User: What surface of the target, an archaeal winged helix-turn-helix transcriptional regulator, does this nanobody cover?
Target: MATSYKPDETLLLRYLGASPTLRIIDFFLDNPLSDYSKNEIARNLAMSRVTFFKYWKELEKSGALKVTRQIGRATMYQLDRKNEVVKQTIRLDMALARKTMAKAVEEYQKPVAMNPKGR
Starting nanobody: QVQLVESGGGLVQPGGSLRLSCVASGFSIIYRVINWFRQAPGKEREFVAGVYALDNETYYADSVKGRFTVSRDDAKNTVYLQMNSLKPEDTGVYYCKRGYFSGSSSLWGQGTQVTVSS

Co-folded model of the target and the binder:
């Protein structure tokens, strides 16, 4: 059963904010070896079609997306791992992970406080 | 659907070794952090070890440093915890977990029991 996406769940979104662009990129980081149609991604992110297509266009223009196959009228996509913006986003995600390791150890030794919306 | 499944636990004598596996389904571990935690009876879960994506960086709690090794096999979408020189205080249920600060999407495995006893 697929879990609903929620803002601020990953380090990338937690530290940089849950913009539609970053939410799309983060979805692909969970799913780097699979491809998806635009409709599938928008549904998984619970993003309105207007918002999704606006930010999808910007990602396409940046070259961050590659087409993997066509199935009827549906186009399937992955992140283009050769694209420099994608590469640097992945490196940033890794840097955030390194920075927060000590905090993760400390957090899991004690009960977690209330939900993160208080940020 | 996403899940993590641990295996490889068992009963072992002090000084022995075990290798735990954590198999991920429904998502790729390539760009994610997978951590191992453990919980002894009557105690809270504590961090044991973790591995970061891409650069294969690993981190260990002081209590296991030098004895445990975490590794991953991206082709099998699996993280391993090699436990050597086991002590009775290593007894507990071992869990793997995706990420650090995941609320509603906290993904834990079901756990695998490790018992170190003479």
């Amino acid at each position: 059963m697929a879990t609903s996406y929620k803002p601020d769940e990953t380090l990338l979104l937690r530290y940089l904010g849950a913009s539609p662009t970053l939410r799309i990129i983060d979805f692909f980081l969970d799913n780097p070896l699979s491809d998806y149609s635009k409709n599938e991604i928008a549904r998984n992110l619970a993003m309105s079609r207007v918002t999704f297509f606006k930010y999808w266009k910007e990602l396409e223009k940046s070259g961050a997306l590659k087409v993997t196959r066509q199935i009827g009228r549906a186009t399937m996509y992955q992140l283009d791992r050769k694209n420099e913006v994608v590469k640097q986003t992945i490196r940033l995600d890794m840097a955030l992970a390194r920075k927060t390791m000590a905090k993760a150890v400390e957090e899991y030794q004690k009960p977690v406080a209330m939900n993160p919306k208080g940020r | 659907q996403v899940q993590l499944v641990e295996s490889g636990g068992g009963l072992v004598q002090p000084g022995g070794s075990l290798r735990l596996s954590c198999v991920a389904s429904g998502f790729s571990i390539i760009y994610r952090v997978i951590n191992w935690f453990r919980q002894a009876p009557g105690k809270e879960r504590e961090f044991v070890a973790g591995v970061y994506a891409l650069d294969n960086e690993t981190y260990y709690a002081d209590s296991v440093k030098g004895r445990f090794t975490v590794s991953r096999d991206d082709a099998k979408n699996t993280v391993y915890l090699q436990m050597n020189s086991l002590k009775p205080e290593d007894t507990g249920v071992y869990y793997c977990k995706r990420g650090y600060f995941s609320g509603s999407s906290s993904l834990w495995g079901q756990g695998t029991q490790v018992t170190v006893s003479s």

Model: The modelled site spans several helices and neighbouring loops, mixing charged and hydrophobic side chains. All structures and outcomes here are predictions, untested by experiment. Numbering runs sequentially along each chain, and each trial is compared with the baseline, the best design so far.

User: With the swaps S28D and F101S in the binder, would the complex be more or less stable?

Model: Less stable, by prediction. Neither the start nor this CDR1 and CDR3 variant settles into a reliable pose, so contacts cannot explain the drop.

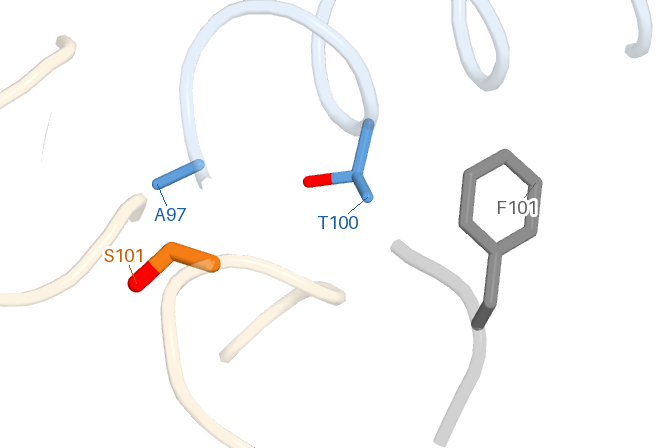
F101S near target A97 and T100, with the old binder laid onto the new pose, the old side chain gray, the new one orange and target residues blue. Here and below, any dashes link polar atoms that lie close in one sampled model; the text follows the consensus of the predictions, so the two can differ.

User: Does Y52M disrupt association with the target?

Model: No, predicted association improves greatly. A defined pose emerges, with this CDR2 methionine against target M94, A97 and R98. A flexible, nonpolar chain probably fits this helix face better than tyrosine's rigid ring. Y52M enters the baseline.

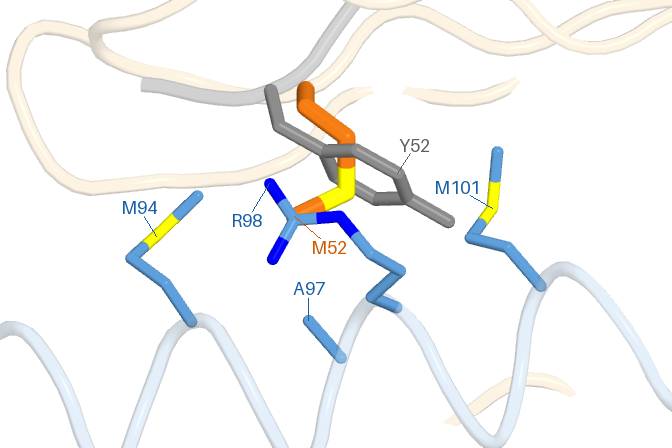
Y52M with target M94, A97, R98 and M101.

User: Should I prioritize R32G when choosing binders to make?

Model: No, predicted binding falls steeply. In CDR1, R32 forms salt bridges with target D26, D30 and D93, hydrogen-bonds to the D26 backbone and rests against L29. Glycine has no side chain to do this, and the pose becomes uncertain.

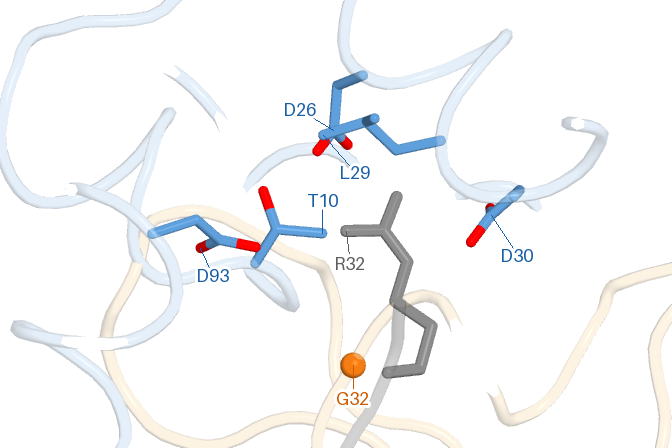
R32G laid onto the earlier pose, with target D26, L29, D30 and D93.

User: Explain what Y100K with S104R does to binding.

Model: The pair severely impairs predicted binding. In CDR3, Y100 lies against target L11 and T100, while S104 grazes target R14. The variant has no dependable pose. Lost ring packing or repulsion from R14 could be responsible.

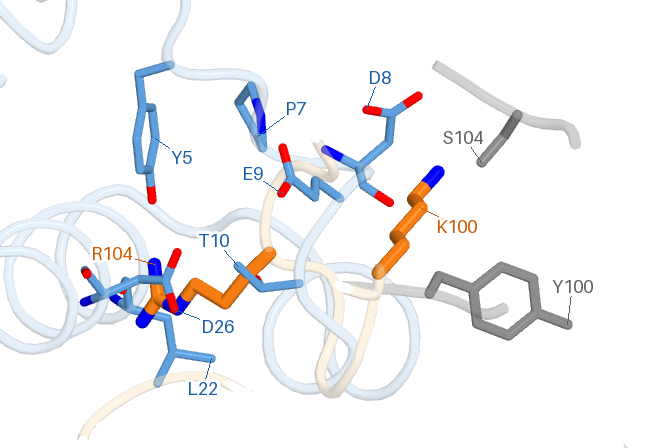
Y100K and S104R laid onto the earlier pose, near target D8, E9, T10 and D26.

User: Would V33S with D55Q make the complex more or less stable?

Model: Much less stable in the model. Binder V33 touches target M101, and D55 pairs with target R98. In a shifted pose, serine instead hydrogen-bonds to the target's D30 backbone, and glutamine to its S34, E40 and D35 backbone. Binder Y31 and N35 lose packing, and R32 loses its bridge to target D93. The new hydrogen bonds apparently cannot compensate.

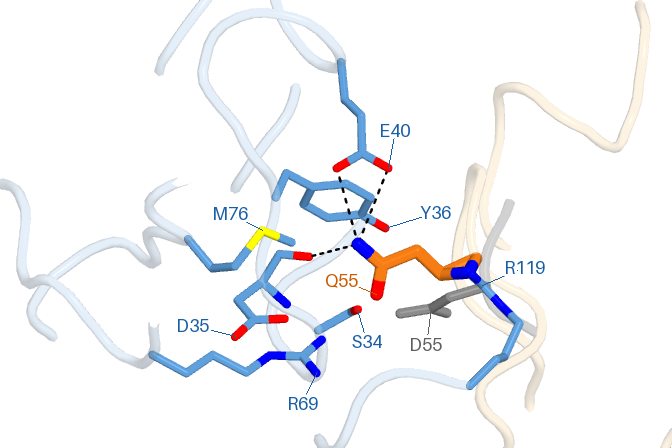
D55Q near target S34, D35 and E40, with the old binder laid onto the new pose.

User: Does R32N disrupt association?

Model: Yes, predicted association is badly disrupted, leaving no reliable pose. Asparagine can hydrogen-bond, but is short and neutral, so it cannot reproduce arginine's salt bridges to the three target aspartates.

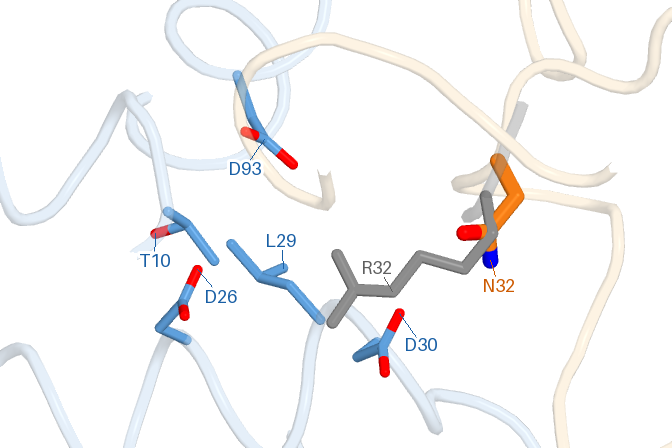
R32N with target D26, L29, D30 and D93.

User: Should I prioritize R32K?

Model: No, expected binding drops sharply, and the pose is again unresolved. Lysine keeps the charge, which suggests that the aspartate cluster also needs arginine's broad guanidinium group, able to donate hydrogen bonds in several directions.

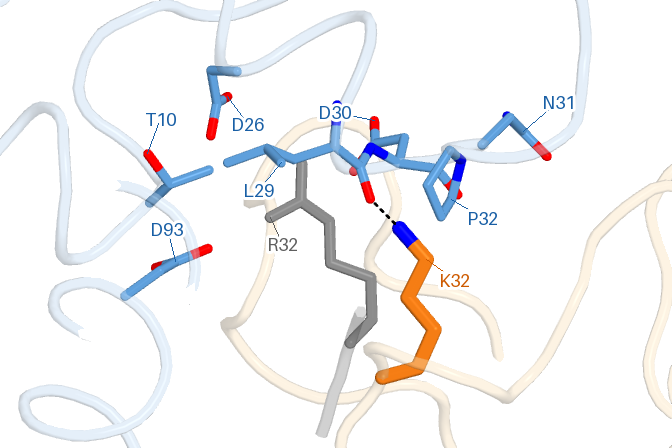
R32K with target D26, L29, D30 and D93.

User: What does F101L do to binding?

Model: It leaves predicted binding about unchanged. Neither side chain makes lasting contact with the target from this CDR3 position, so there seems little to gain or lose. The baseline stays.

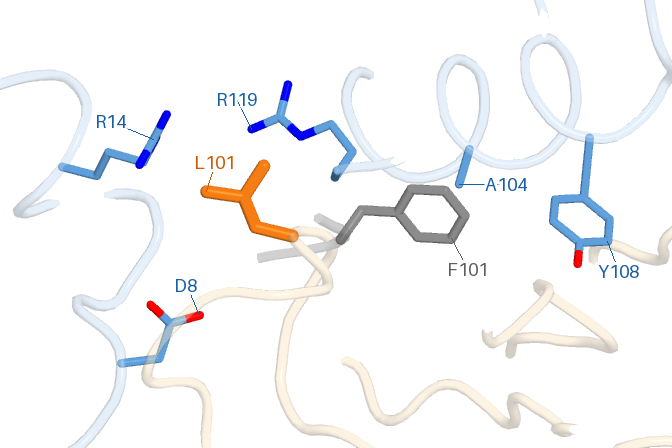
F101L with target D8, R14, A104 and Y108.

User: With G99P and S102D, is the complex more or less stable?

Model: More stable, as modelled. Neither original CDR3 residue holds a contact, whereas proline meets target T100 and aspartate forms a salt bridge with target R14. The pose shifts: binder V33 gains target A97, F47 gains A104, and binder Y100 trades target T100 for E9. Loop stiffening and charge pairing may both help. Both swaps join the baseline.

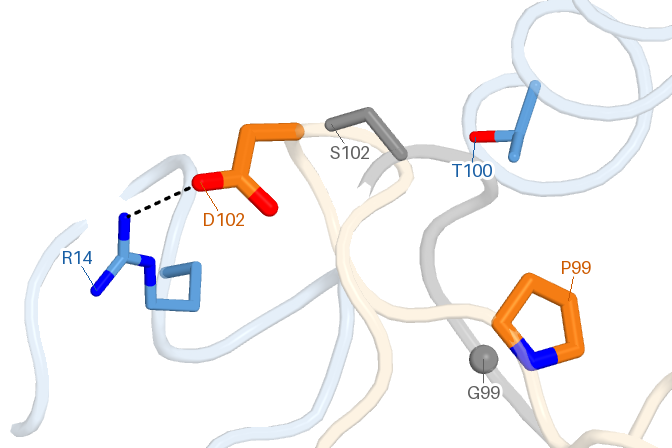
G99P and S102D with target T100 and R14, the old binder laid onto the new pose.

User: Does L54Y with Y59S disrupt association?

Model: Yes, predicted association weakens. In CDR2, tyrosine 54 keeps leucine's contact with target M94 and adds I90, but serine 59 keeps only M101 and loses V105. The pose moves, separating binder N35, F47 and Y100 from target M101, Y108 and E9, respectively. Thinner packing along the helix may outweigh the gain.

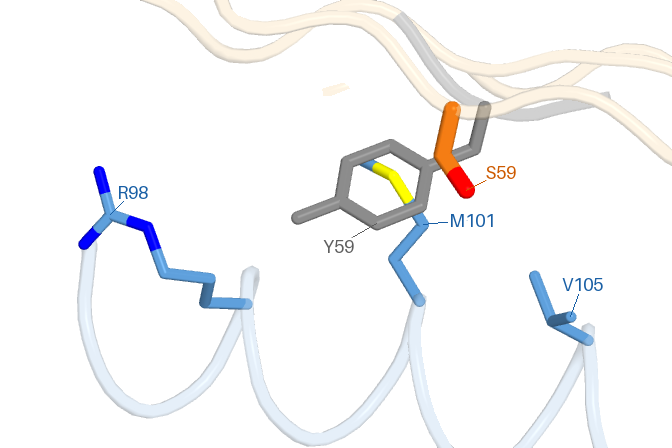
Y59S with target R98, M101 and V105.

User: Should I prioritize S28R with N35T?

Model: No, predicted binding falls a long way. Binder S28 touches target P32 and shares a backbone hydrogen bond with D30. Arginine contacts P32 and L33 but lacks that bond. Threonine 35 retains the contact with target M101, while binder F101 loses target Y15. The missing hydrogen bond may matter, though neither swap is tested alone.

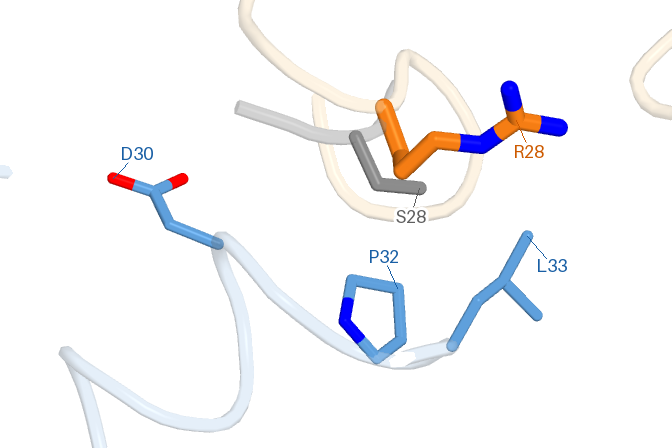
S28R with target D30, P32 and L33.

User: Explain the effect of G50S with E57D.

Model: They greatly impair computed binding. In CDR2, serine presses on target M101, which glycine only brushes, and aspartate preserves glutamate's bridge to target R98. However, binder N35 and F47 lose M101, and A53 loses target M94. Added bulk or a shorter acid may disturb the surrounding fit.

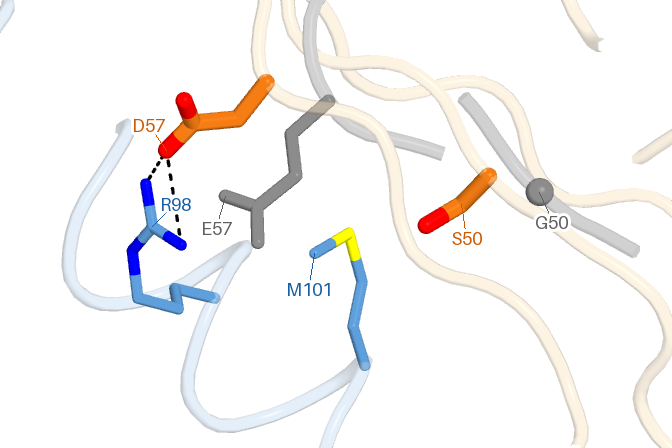
G50S and E57D with target M101 and R98.

User: Would R32I with L54Y leave the complex more or less stable?

Model: Far less stable, by prediction, with no trustworthy pose. Isoleucine cannot replace arginine's salt bridges, and tyrosine displaces the leucine touching target M94. The earlier single swaps suggest that losing R32 is explanation enough.

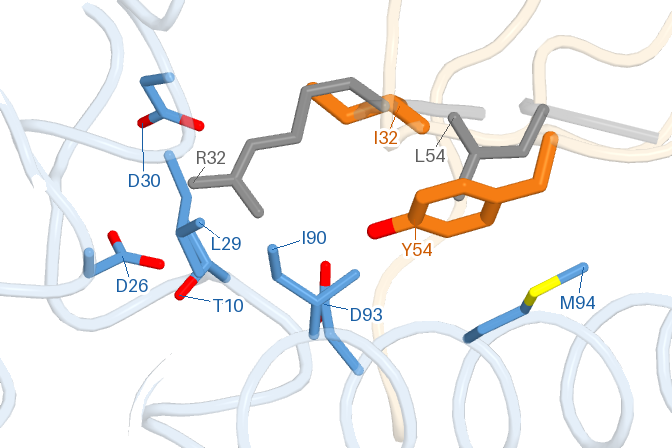
R32I and L54Y with target D26, D30, D93 and M94.

User: Does Y100L disrupt association?

Model: No, predicted association is essentially unaffected. Tyrosine touches target E9 and T10, leucine only E9, and binder F101 loses target Y15. The ring appears dispensable, and the baseline keeps Y100.

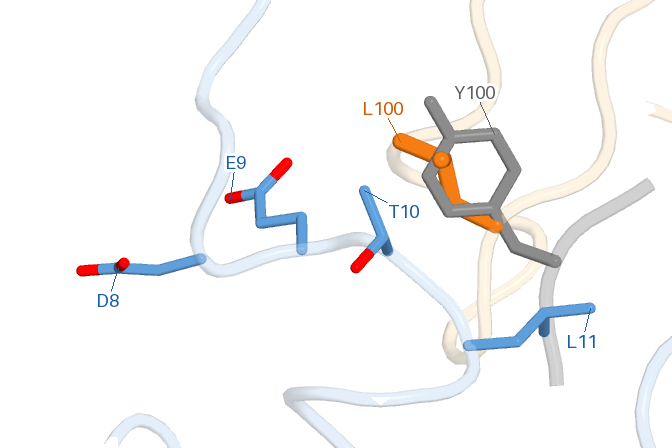
Y100L with target D8, E9, T10 and L11.

User: Should I prioritize I30D with F101H?

Model: No, expected binding falls heavily. Binder I30 sits against target P32 and L33, and F101 against L11, R14 and Y15 in this baseline. The variant has no settled pose. Both swaps make nonpolar contacts more polar, so either could be responsible.

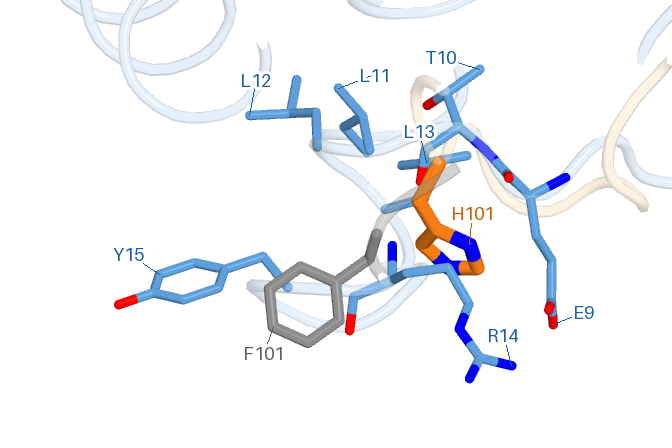
F101H laid onto the earlier pose, with target L11, R14 and Y15.

User: What do R32N and Y100D do together?

Model: They strongly impair predicted binding, and no clear pose remains. Arginine's salt bridges go, as does tyrosine's packing on target E9 and T10. Aspartate might be repelled by E9, but R32N is already very damaging alone.

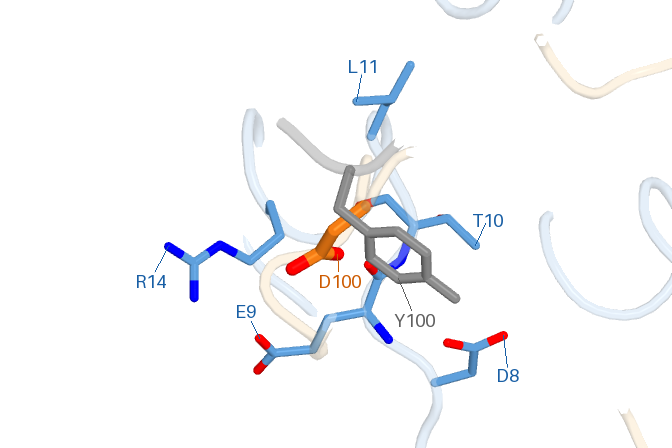
Y100D laid onto the earlier pose, with target D8, E9 and T10.

User: With R98K and F101Y in the binder, is the complex more or less stable?

Model: About equally stable in the model. This CDR3 lysine keeps arginine's salt bridge to target D30, so charge may suffice here. As the pose shifts, tyrosine touches target T10 in place of phenylalanine's L11, R14 and Y15. Neither swap is kept.

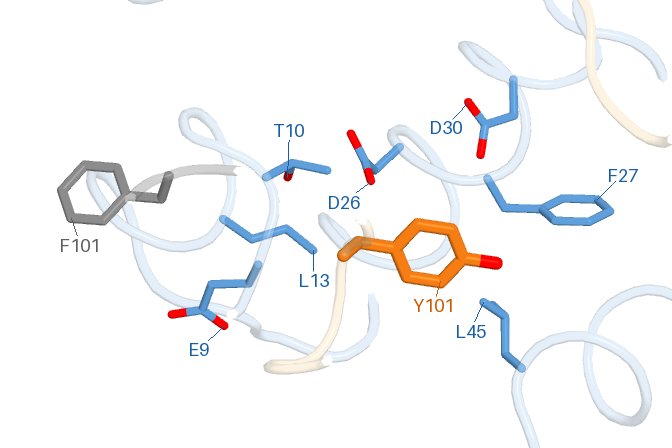
F101Y near target E9, T10 and L13, with the old binder laid onto the new pose.

User: Does F101A with G103P disrupt association?

Model: No, predicted association improves. Alanine retains target L11 and R14, gives up Y15 and adds a backbone hydrogen bond with E9. Position 103 makes no lasting contact before or after, and binder V33 loses target A97. A smaller side chain may let the backbone approach while proline stiffens CDR3, but their contributions cannot be separated. Both enter the baseline.

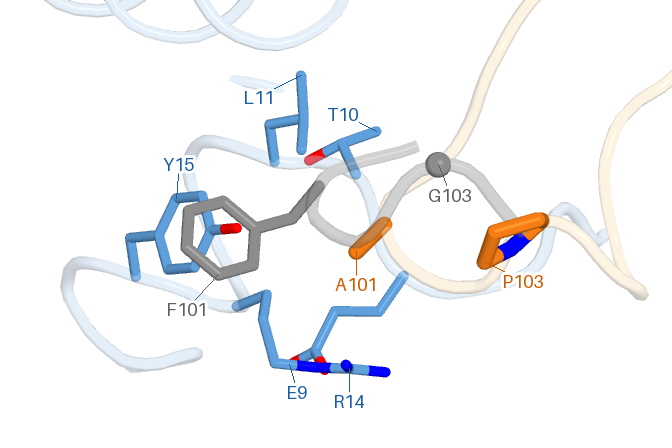
F101A and G103P with target E9, L11, R14 and Y15.

User: Should I prioritize D55E with Y100F?

Model: There is no particular reason to, as predicted binding hardly changes. Glutamate only skims target R98, where aspartate forms a salt bridge. Phenylalanine matches tyrosine's contacts with target D8, E9 and T10, suggesting the hydroxyl adds little. The baseline stands.

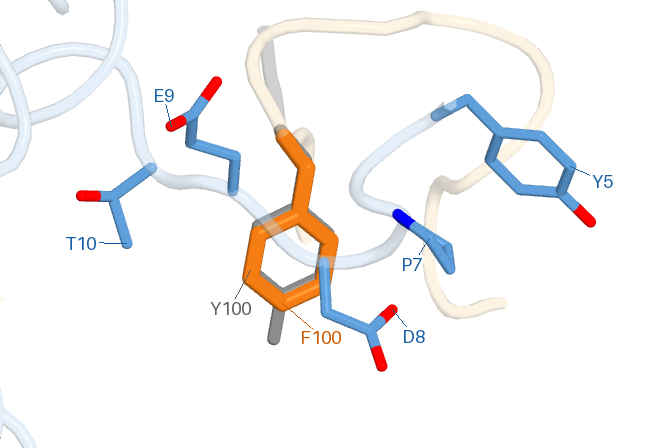
Y100F with target D8, E9 and T10.

User: Which design comes out best, and what does this target want from a binder?

Model: The best carries Y52M, G99P, F101A, S102D and G103P. It has a confidently modelled interface and far better predicted binding than the start.
Final nanobody: QVQLVESGGGLVQPGGSLRLSCVASGFSIIYRVINWFRQAPGKEREFVAGVMALDNETYYADSVKGRFTVSRDDAKNTVYLQMNSLKPEDTGVYYCKRPYADPSSSLWGQGTQVTVSS

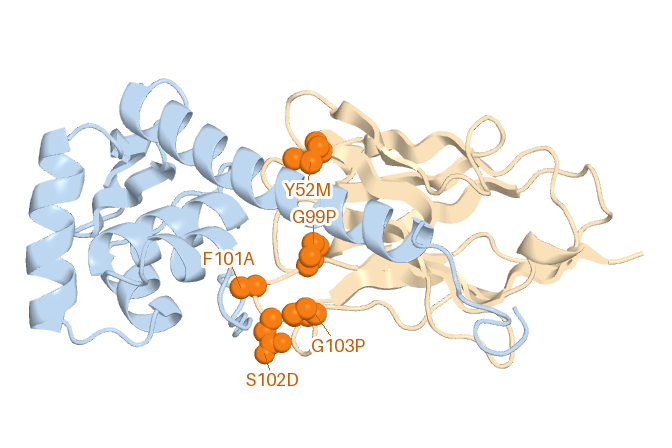
The final complex, target pale blue and binder pale orange, with side chains that differ from the start as orange spheres.

The predictions favor arginine at binder position 32, facing target D26, D30 and D93, and methionine at 52, against the helix bearing M94, A97 and M101. Binder F47 and Y59 extend that packing to target V105, with framework residues reaching Y108. In CDR1, S28 bonds to the target's D30 backbone, while I30 and Y31 cover P32.

They also favor complementary charges: binder acids at 55 and 57 near target R98, though the bridge from 55 seems expendable, and a positive residue at binder 98 for target D30. In CDR3, they favor P99 with D102 and A101 with P103, each supported only as a pair. Position 100 tolerates tyrosine, phenylalanine or leucine.

Avoid replacing R32, even with lysine. On the weaker evidence of paired swaps, also avoid charges at binder 28, 30 or 100, added bulk at 50, and small polar residues at 33 or 59.